An arginine on one of the target's strands offers a binder two things at once: a positive charge to pair with and a long side chain to lean on. It belongs to a UTRA domain-containing protein from Enterococcus faecium, and the design facing it is an 85-residue minibinder. Nothing here comes from a binding experiment; every structure and effect is predicted.

Target: LTPTSIVLERKIIPATEGMAKKLDIAQGDDVLYIQRKRMADNIPIMLENNYFSYERYSFLMEEELTDSLYEVLKVQGTLAINPGETALEIVTADDQIAKIMEVAVGTPFFFMDTLINDQNNIPIHVGNQYYLGEVYRFYL

Starting binder: SAVDDLSVEVLKVYGNEFNPEQEKAVSEVLKILKEAKKRKEASKKIRELKKKYPNAFTLDIKPLVFQLVLMAFDDDFAPGDYIVL

Predicted starting complex, target first:
Amino acid sequence: LTPTSIVLERKIIPATEGMAKKLDIAQGDDVLYIQRKRMADNIPIMLENNYFSYERYSFLMEEELTDSLYEVLKVQGTLAINPGETALEIVTADDQIAKIMEVAVGTPFFFMDTLINDQNNIPIHVGNQYYLGEVYRFYL
Amino acid sequence: SAVDDLSVEVLKVYGNEFNPEQEKAVSEVLKILKEAKKRKEASKKIRELKKKYPNAFTLDIKPLVFQLVLMAFDDDFAPGDYIVL
Repeated sequence: LTPTSIVLERKIIPATEGMAKKLDIAQGDDVLYIQRKRMADNIPIMLENNYFSYERYSFLMEEELTDSLYEVLKVQGTLAINPGETALEIVTADDQIAKIMEVAVGTPFFFMDTLINDQNNIPIHVGNQYYLGEVYRFYL
Repeated sequence: SAVDDLSVEVLKVYGNEFNPEQEKAVSEVLKILKEAKKRKEASKKIRELKKKYPNAFTLDIKPLVFQLVLMAFDDDFAPGDYIVL
């Protein structure tokens, strides 16, 4: 299977209260939102949503993000090695997710909610990932 | 690759928090991630480490291992053996 990645969104949004607390910024501060659709042989298998402090990570606007995001961060001196709280749950596709992922409404996904800090325990990003349930298996 | 200097930084950040079994297990994870060419192969080898280190992959270590795999193979994601330890 050949992995490919498409950047669906790369835009600046205002921080919600929840984002601000997790990213250690003020509510309303600029947040860089990056959405990537991940595919195997042109079949969507994963959707990821990542939210960064724009002030700290504005350089991500200029980078090609179809390759490794974490390599781009490493080149700029940021190592994403301190995960915060991680939640894993089952969700089902609503109309929007179903359209993006080319599946039926109600299709099950593993939904992972994450906060990732850098090597100095400074927040890098918060976000979530939708893993297509029929093609992913988690081993505990 | 994103793995090249990770061993040094992971041990620098976490070295005082790991018990000896955890330190060995995470060190072997990092070696696997440096040497493996594909995510699926790395995931398979990491699954086998659970047998070698039955008490290392605790709930506070599993998110770290998951993140390290993601960092090493951010551009290589495939269905099948996705590791969350």

That arginine is the target's R38. Every substitution below is in the binder, and each mutant is compared with the baseline, the best design so far.

## M71E/D75E

M71, in the binder's fourth helix, rests against target Y70, L79, A80 and I81, while D75 lies in a loop beside target D67 and S68. After M71E/D75E, the binder is predicted to bind far more loosely. No reliable pose emerges. Pushing a charge into a greasy patch is a plausible cause, though the two substitutions cannot be separated.

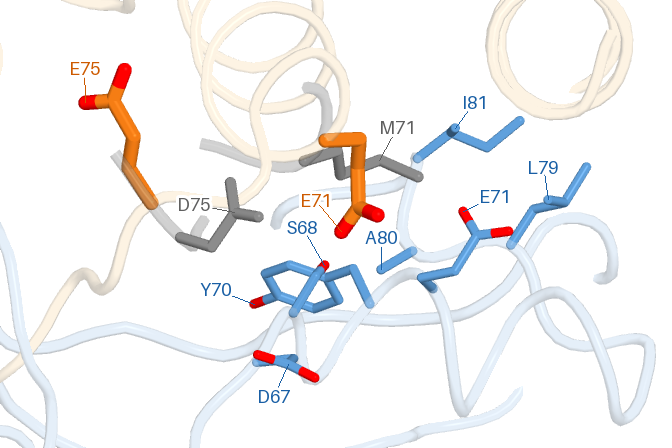
M71E/D75E overlaid on the baseline pose near target D67, Y70 and I81, with old side chains gray, new ones orange and target residues blue. Dashes in these pictures mark polar contacts in a single prediction; some don't hold up in repeat predictions, and the text doesn't count them.

## Y82E

The binder's loop residue Y82 only grazes target R137 and Y139. Consider Y82E, which is predicted to leave binding about the same. The glutamate lies against Y139, so the ring seems dispensable here. The baseline keeps its tyrosine.

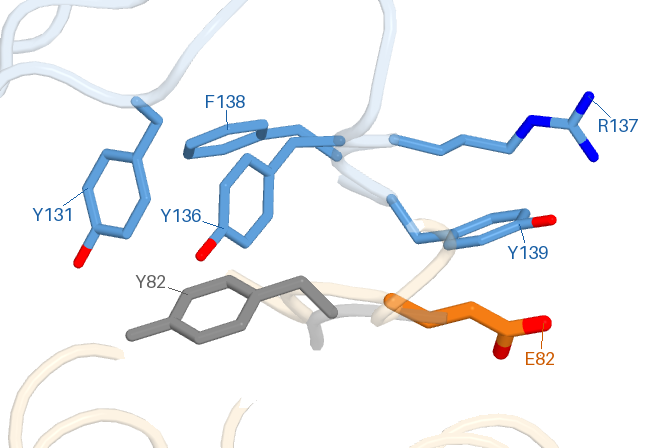
Y82E beside target R137 and Y139.

## K50M/M71F

K50, in the third helix, touches target L140 and hydrogen-bonds to its backbone; M71 sits on the patch around target I81. The prediction is that K50M/M71F leaves binding essentially unchanged. M50 loses the hydrogen bond, while F71 covers the same residues as methionine. The patch apparently accepts another large hydrophobic side chain, but neither substitution is kept.

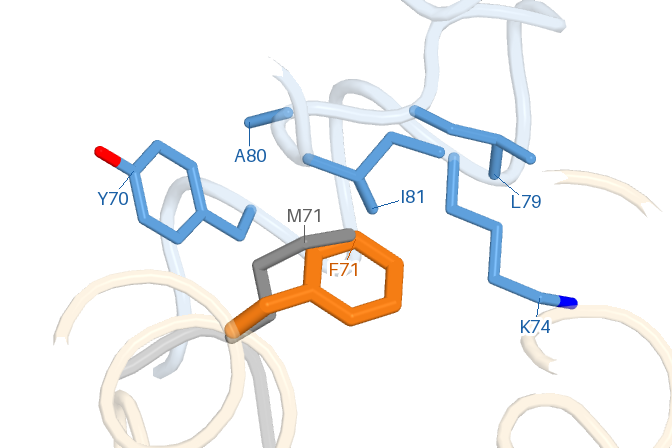
M71F among target Y70, L79, A80 and I81.

## L6I/E9M/R47D

In the first helix, L6 brushes target I81 and E9 leans on target L79; in the third, R47 lies against target Y139. L6I/E9M/R47D makes predicted binding much weaker. The model finds no convincing placement, so there are no new contacts to show which substitution is responsible.

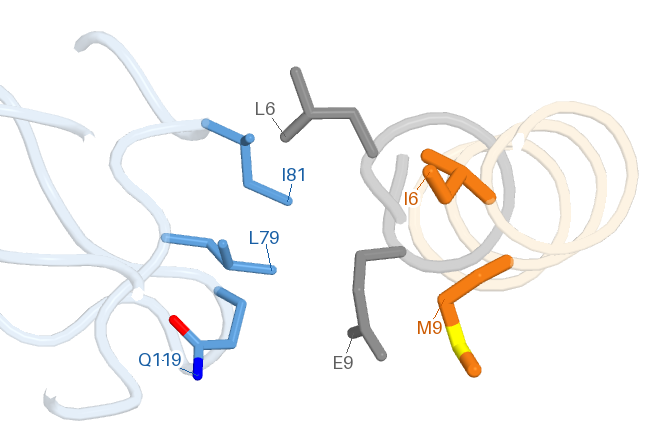
L6I and E9M overlaid on the baseline pose near target L79, I81 and Q119.

## L85K

The binder's terminal L85 makes light contact with target Y139 and L140. After L85K, the binder is predicted to bind more loosely. The lysine settles against target T86 instead, perhaps because a charged tip suits those hydrophobic neighbors less than leucine does.

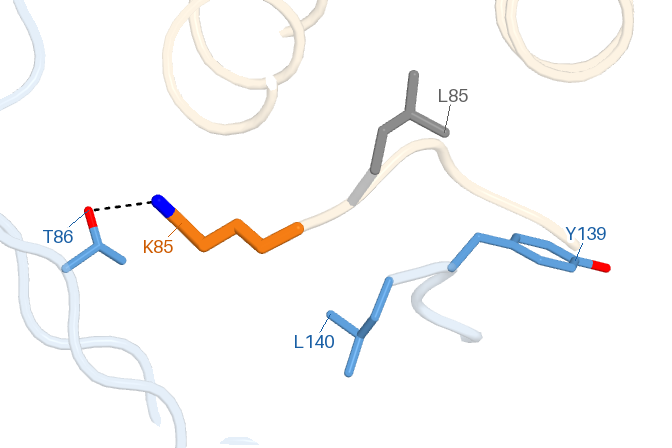
L85K with target T86, Y139 and L140.

## V84A

Next door, V84 just reaches target Y139. Consider V84A, which is expected to have little effect on binding. The alanine nestles against target F138, Y139 and L140 and bonds backbone to backbone with Y139. The added contacts bring no clear benefit, and the baseline stands.

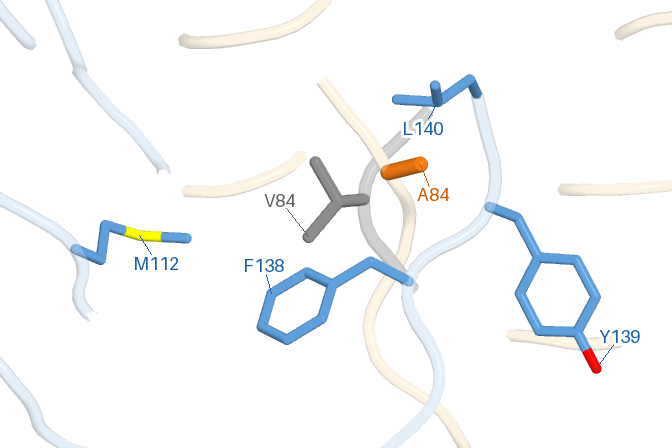
V84A beside target F138, Y139 and L140.

## V10I

V10, in the first helix, sits against target I81. The prediction is that V10I strengthens binding. Isoleucine keeps that contact, and its extra carbon may fill the space better. The binder's N-terminal end also gains a hold: A2 meets target Y70, L6 meets target L79, and the backbone of D4 hydrogen-bonds to target K74. V10I joins the baseline.

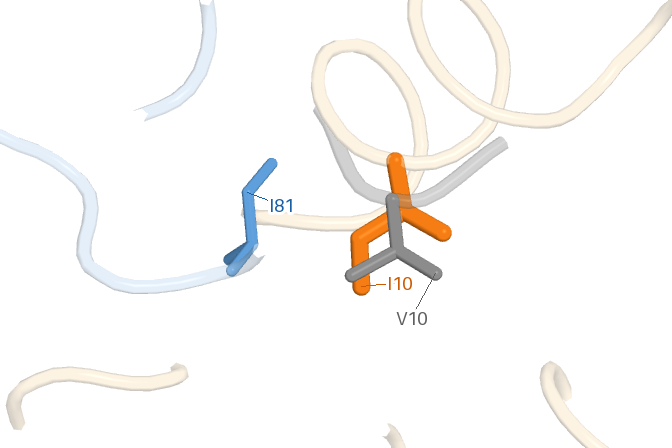
V10I against target I81.

## Y14N/I61F

Y14, a turn further along, hydrogen-bonds to target N82 and the backbone of target I81. I61, in the fourth helix, has no lasting target contact. Y14N/I61F makes modelled binding far weaker. N14 bonds to target N117 and the P83 backbone, but the pose shifts and the binder's N-terminal hydrogen bonds to target E71 and K74 disappear. Tyrosine's reach may matter, although F61, still away from the target, could disturb the binder's own fold.

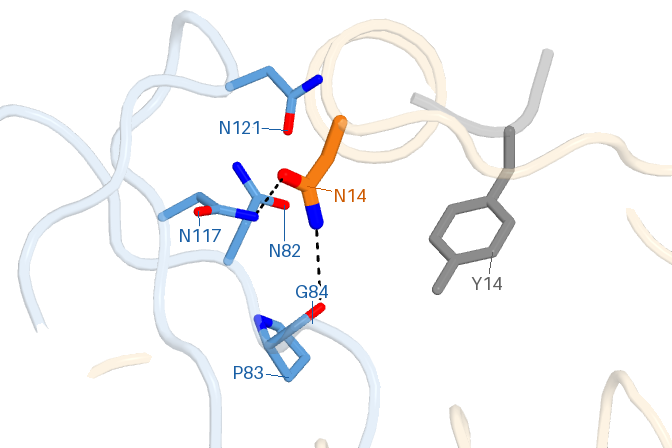
Y14N near target N82, P83 and N117, with the baseline binder overlaid on the mutant's pose.

## D75N

D75 rests against target D67. After D75N, the binder is expected to bind far more loosely. No dependable pose is found. Swapping an acid for an amide beside another acid looks harmless, and the contacts do not explain the result.

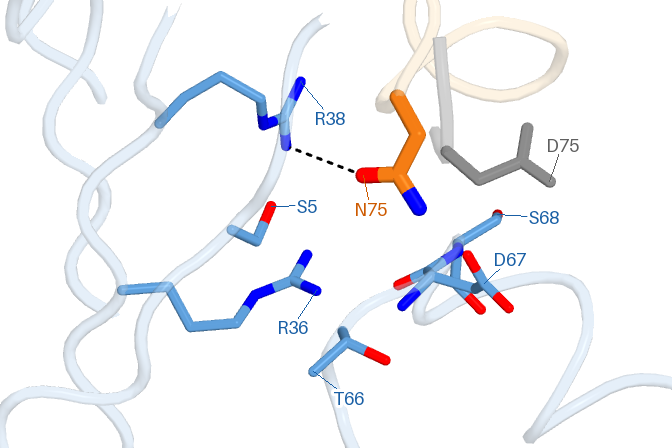
D75N near target R38, T66 and D67.

## D74F/D76Y/Y82L

The loop residue D74 forms salt bridges with target R36 and R38 and hydrogen-bonds to the backbone of target L69. D76 skims target P3, and Y82 skims target R137 and Y139. Consider D74F/D76Y/Y82L, which is predicted to worsen binding sharply. The binder has no credible pose. Losing the charge that pairs with the arginines is the natural suspect, though D74F is not tested alone.

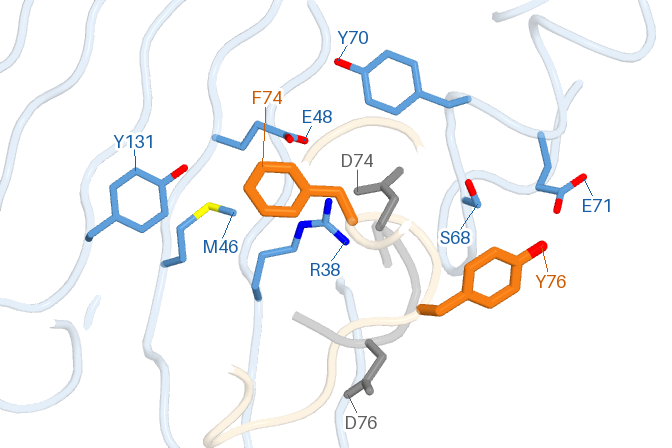
D74F and D76Y overlaid on the baseline pose near target R38, E48 and Y70.

## K38R/L70N

The binder's K38, in a loop, has no persistent target contact, and its L70, in the fourth helix, hardly touches target Y70. The prediction is that K38R/L70N strengthens binding. The new arginine grazes target L1 and P3, and N70 stays marginal. Binder F77 gains contact with target M46 while losing P3, T4 and Y136. These shifts offer no clear explanation, but both substitutions are carried forward.

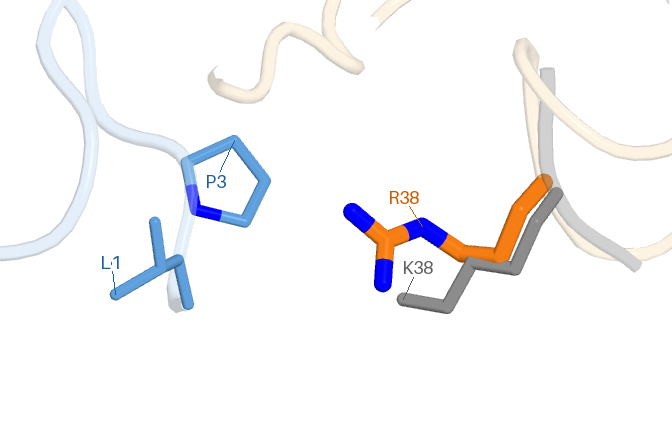
The binder's K38R near target L1 and P3.

## V13L/S27D

V13, in the first helix, touches target Q119, while S27, in the second, stays off the interface. V13L/S27D makes no real difference to predicted binding. L13 additionally reaches target I81, but binder I10 loses its contact there and Y14 its bond to target N82. The gain and losses may cancel, and the pair is dropped.

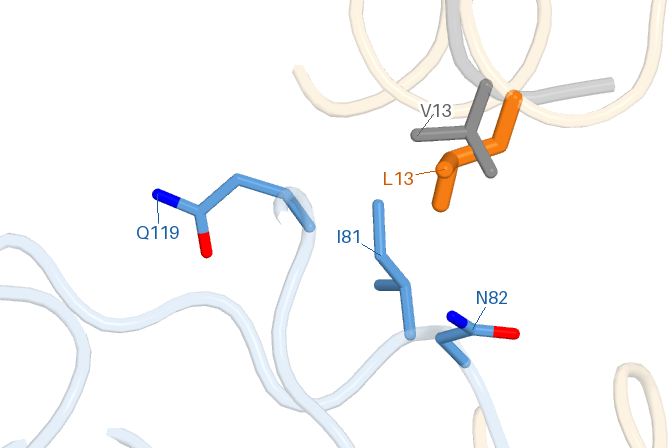
V13L beside target I81, N82 and Q119.

## R47I

R47 both leans on and hydrogen-bonds to target Y139. After R47I, the binder is predicted to bind much as before. Isoleucine keeps the packing without the bond, suggesting that neither the bond nor the positive charge is essential. The baseline retains R47.

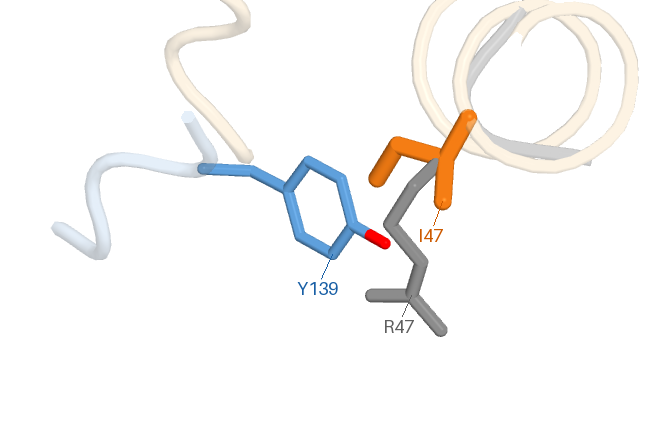
R47I against target Y139.

## N19T/D75N/P79I

All three positions lie in binder loops. N19 makes no steady target contact, D75 now sits close to the like charge of target D67, and P79 touches target L1, A40, I45 and V135. Consider N19T/D75N/P79I, which is expected to improve binding. N75 hydrogen-bonds to target R38 and the backbones of T66 and D67. I79 keeps only A40, binder G80 loses its backbone bond to target V135, and T19 stays clear.

Relief of charge repulsion may help, but D75N alone fares badly on the earlier baseline, so any benefit seems to depend on its surroundings. All three enter the baseline, and none can be credited alone.

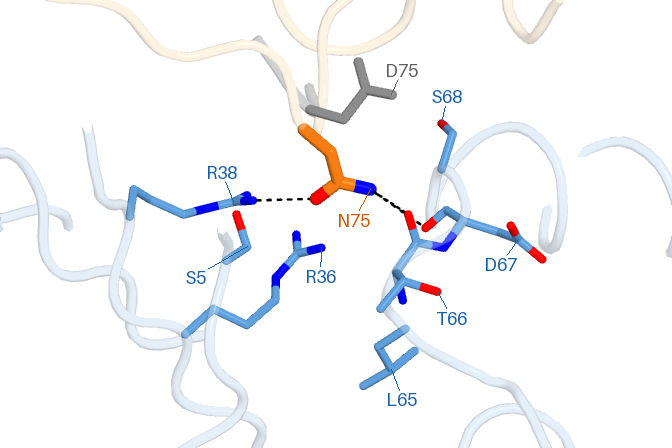
D75N among target R38, T66 and D67.

## I83D

In the binder's tail, I83 packs against target Y131, Y136 and F138, and its backbone pairs with target R137 and Y139. The prediction is that I83D weakens binding. The aspartate keeps only a glancing contact with Y139, and the backbone pairing is gone. This aromatic cluster probably needs a hydrophobic side chain to hold the tail in place.

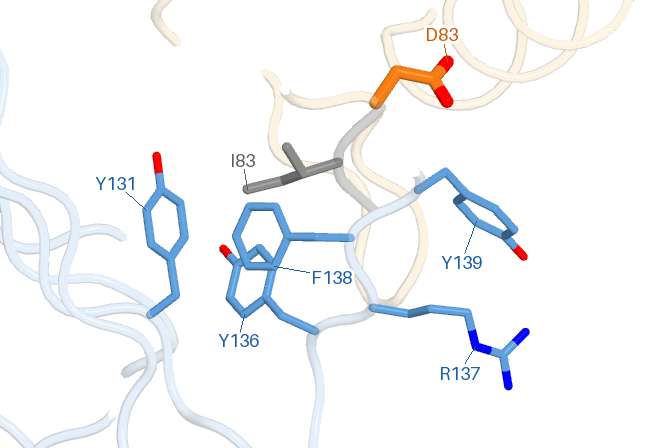
I83D near target Y131, Y136 and F138.

## D5N/R47S/F77Y

D5, near the N-terminus, has no regular target partner. R47 rests on target Y139, and the loop residue F77 on target R38, I45 and M46. D5N/R47S/F77Y makes computed binding much weaker. N5 brushes target L79, S47 leaves Y139, Y77 loses I45, and N-terminal contacts with target Y70, E71 and K74 vanish. Serine may be too short, or the added hydroxyl at 77 unwelcome; neither is isolated.

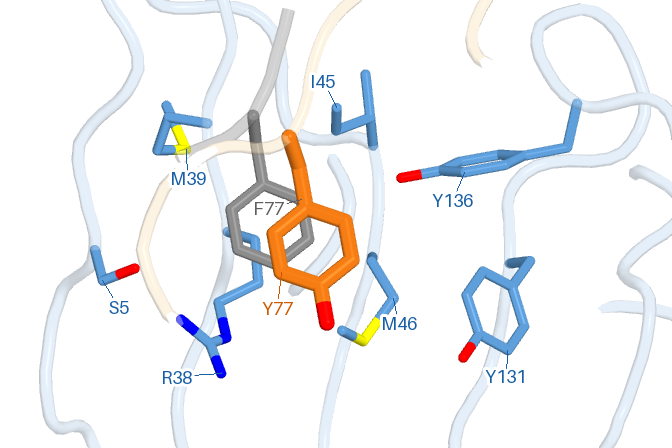
F77Y among target R38, I45 and M46.

## What the target wants

The best design carries V10I/N19T/K38R/L70N/D75N/P79I. It is predicted to bind far better than the start, with a confidently modelled interface.

Final binder: SAVDDLSVEILKVYGNEFTPEQEKAVSEVLKILKEAKRRKEASKKIRELKKKYPNAFTLDIKPLVFQLVNMAFDNDFAIGDYIVL

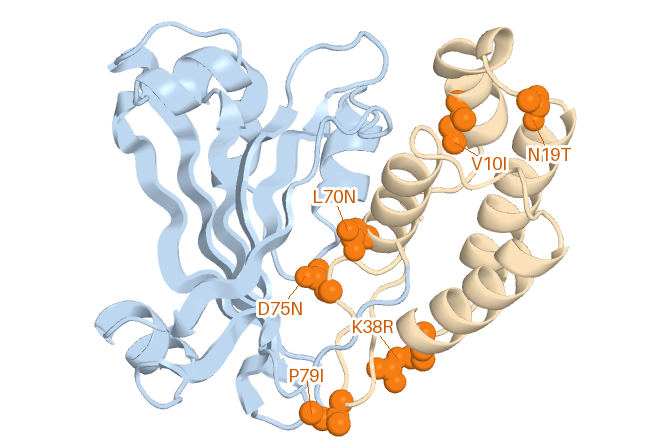
The whole final complex, with the target pale blue, the binder pale orange and side chains that differ from the start shown as orange spheres.

The predictions favor hydrophobic cover for the target's Y70 and L79 to I81: isoleucine at binder position 10 and methionine or phenylalanine at 71, with Y14 bonding to the target backbone nearby. Around target R38, they favor keeping the acidic D74 and the aromatic F77, though both are only tested alongside other substitutions. Asparagine at 75 is favored only in the company of the later substitutions.

Along the target's Y131 to L140 stretch, the models prefer hydrophobic side chains at binder positions 83 and 85, with the tail paired backbone to backbone. Positions 82 and 84 are more forgiving, and either arginine or isoleucine serves at 47.

The predictions argue against charge at 83 or 85 and, less directly, against an acid at 71, the loss of D74, or short polar residues at 14 and 47.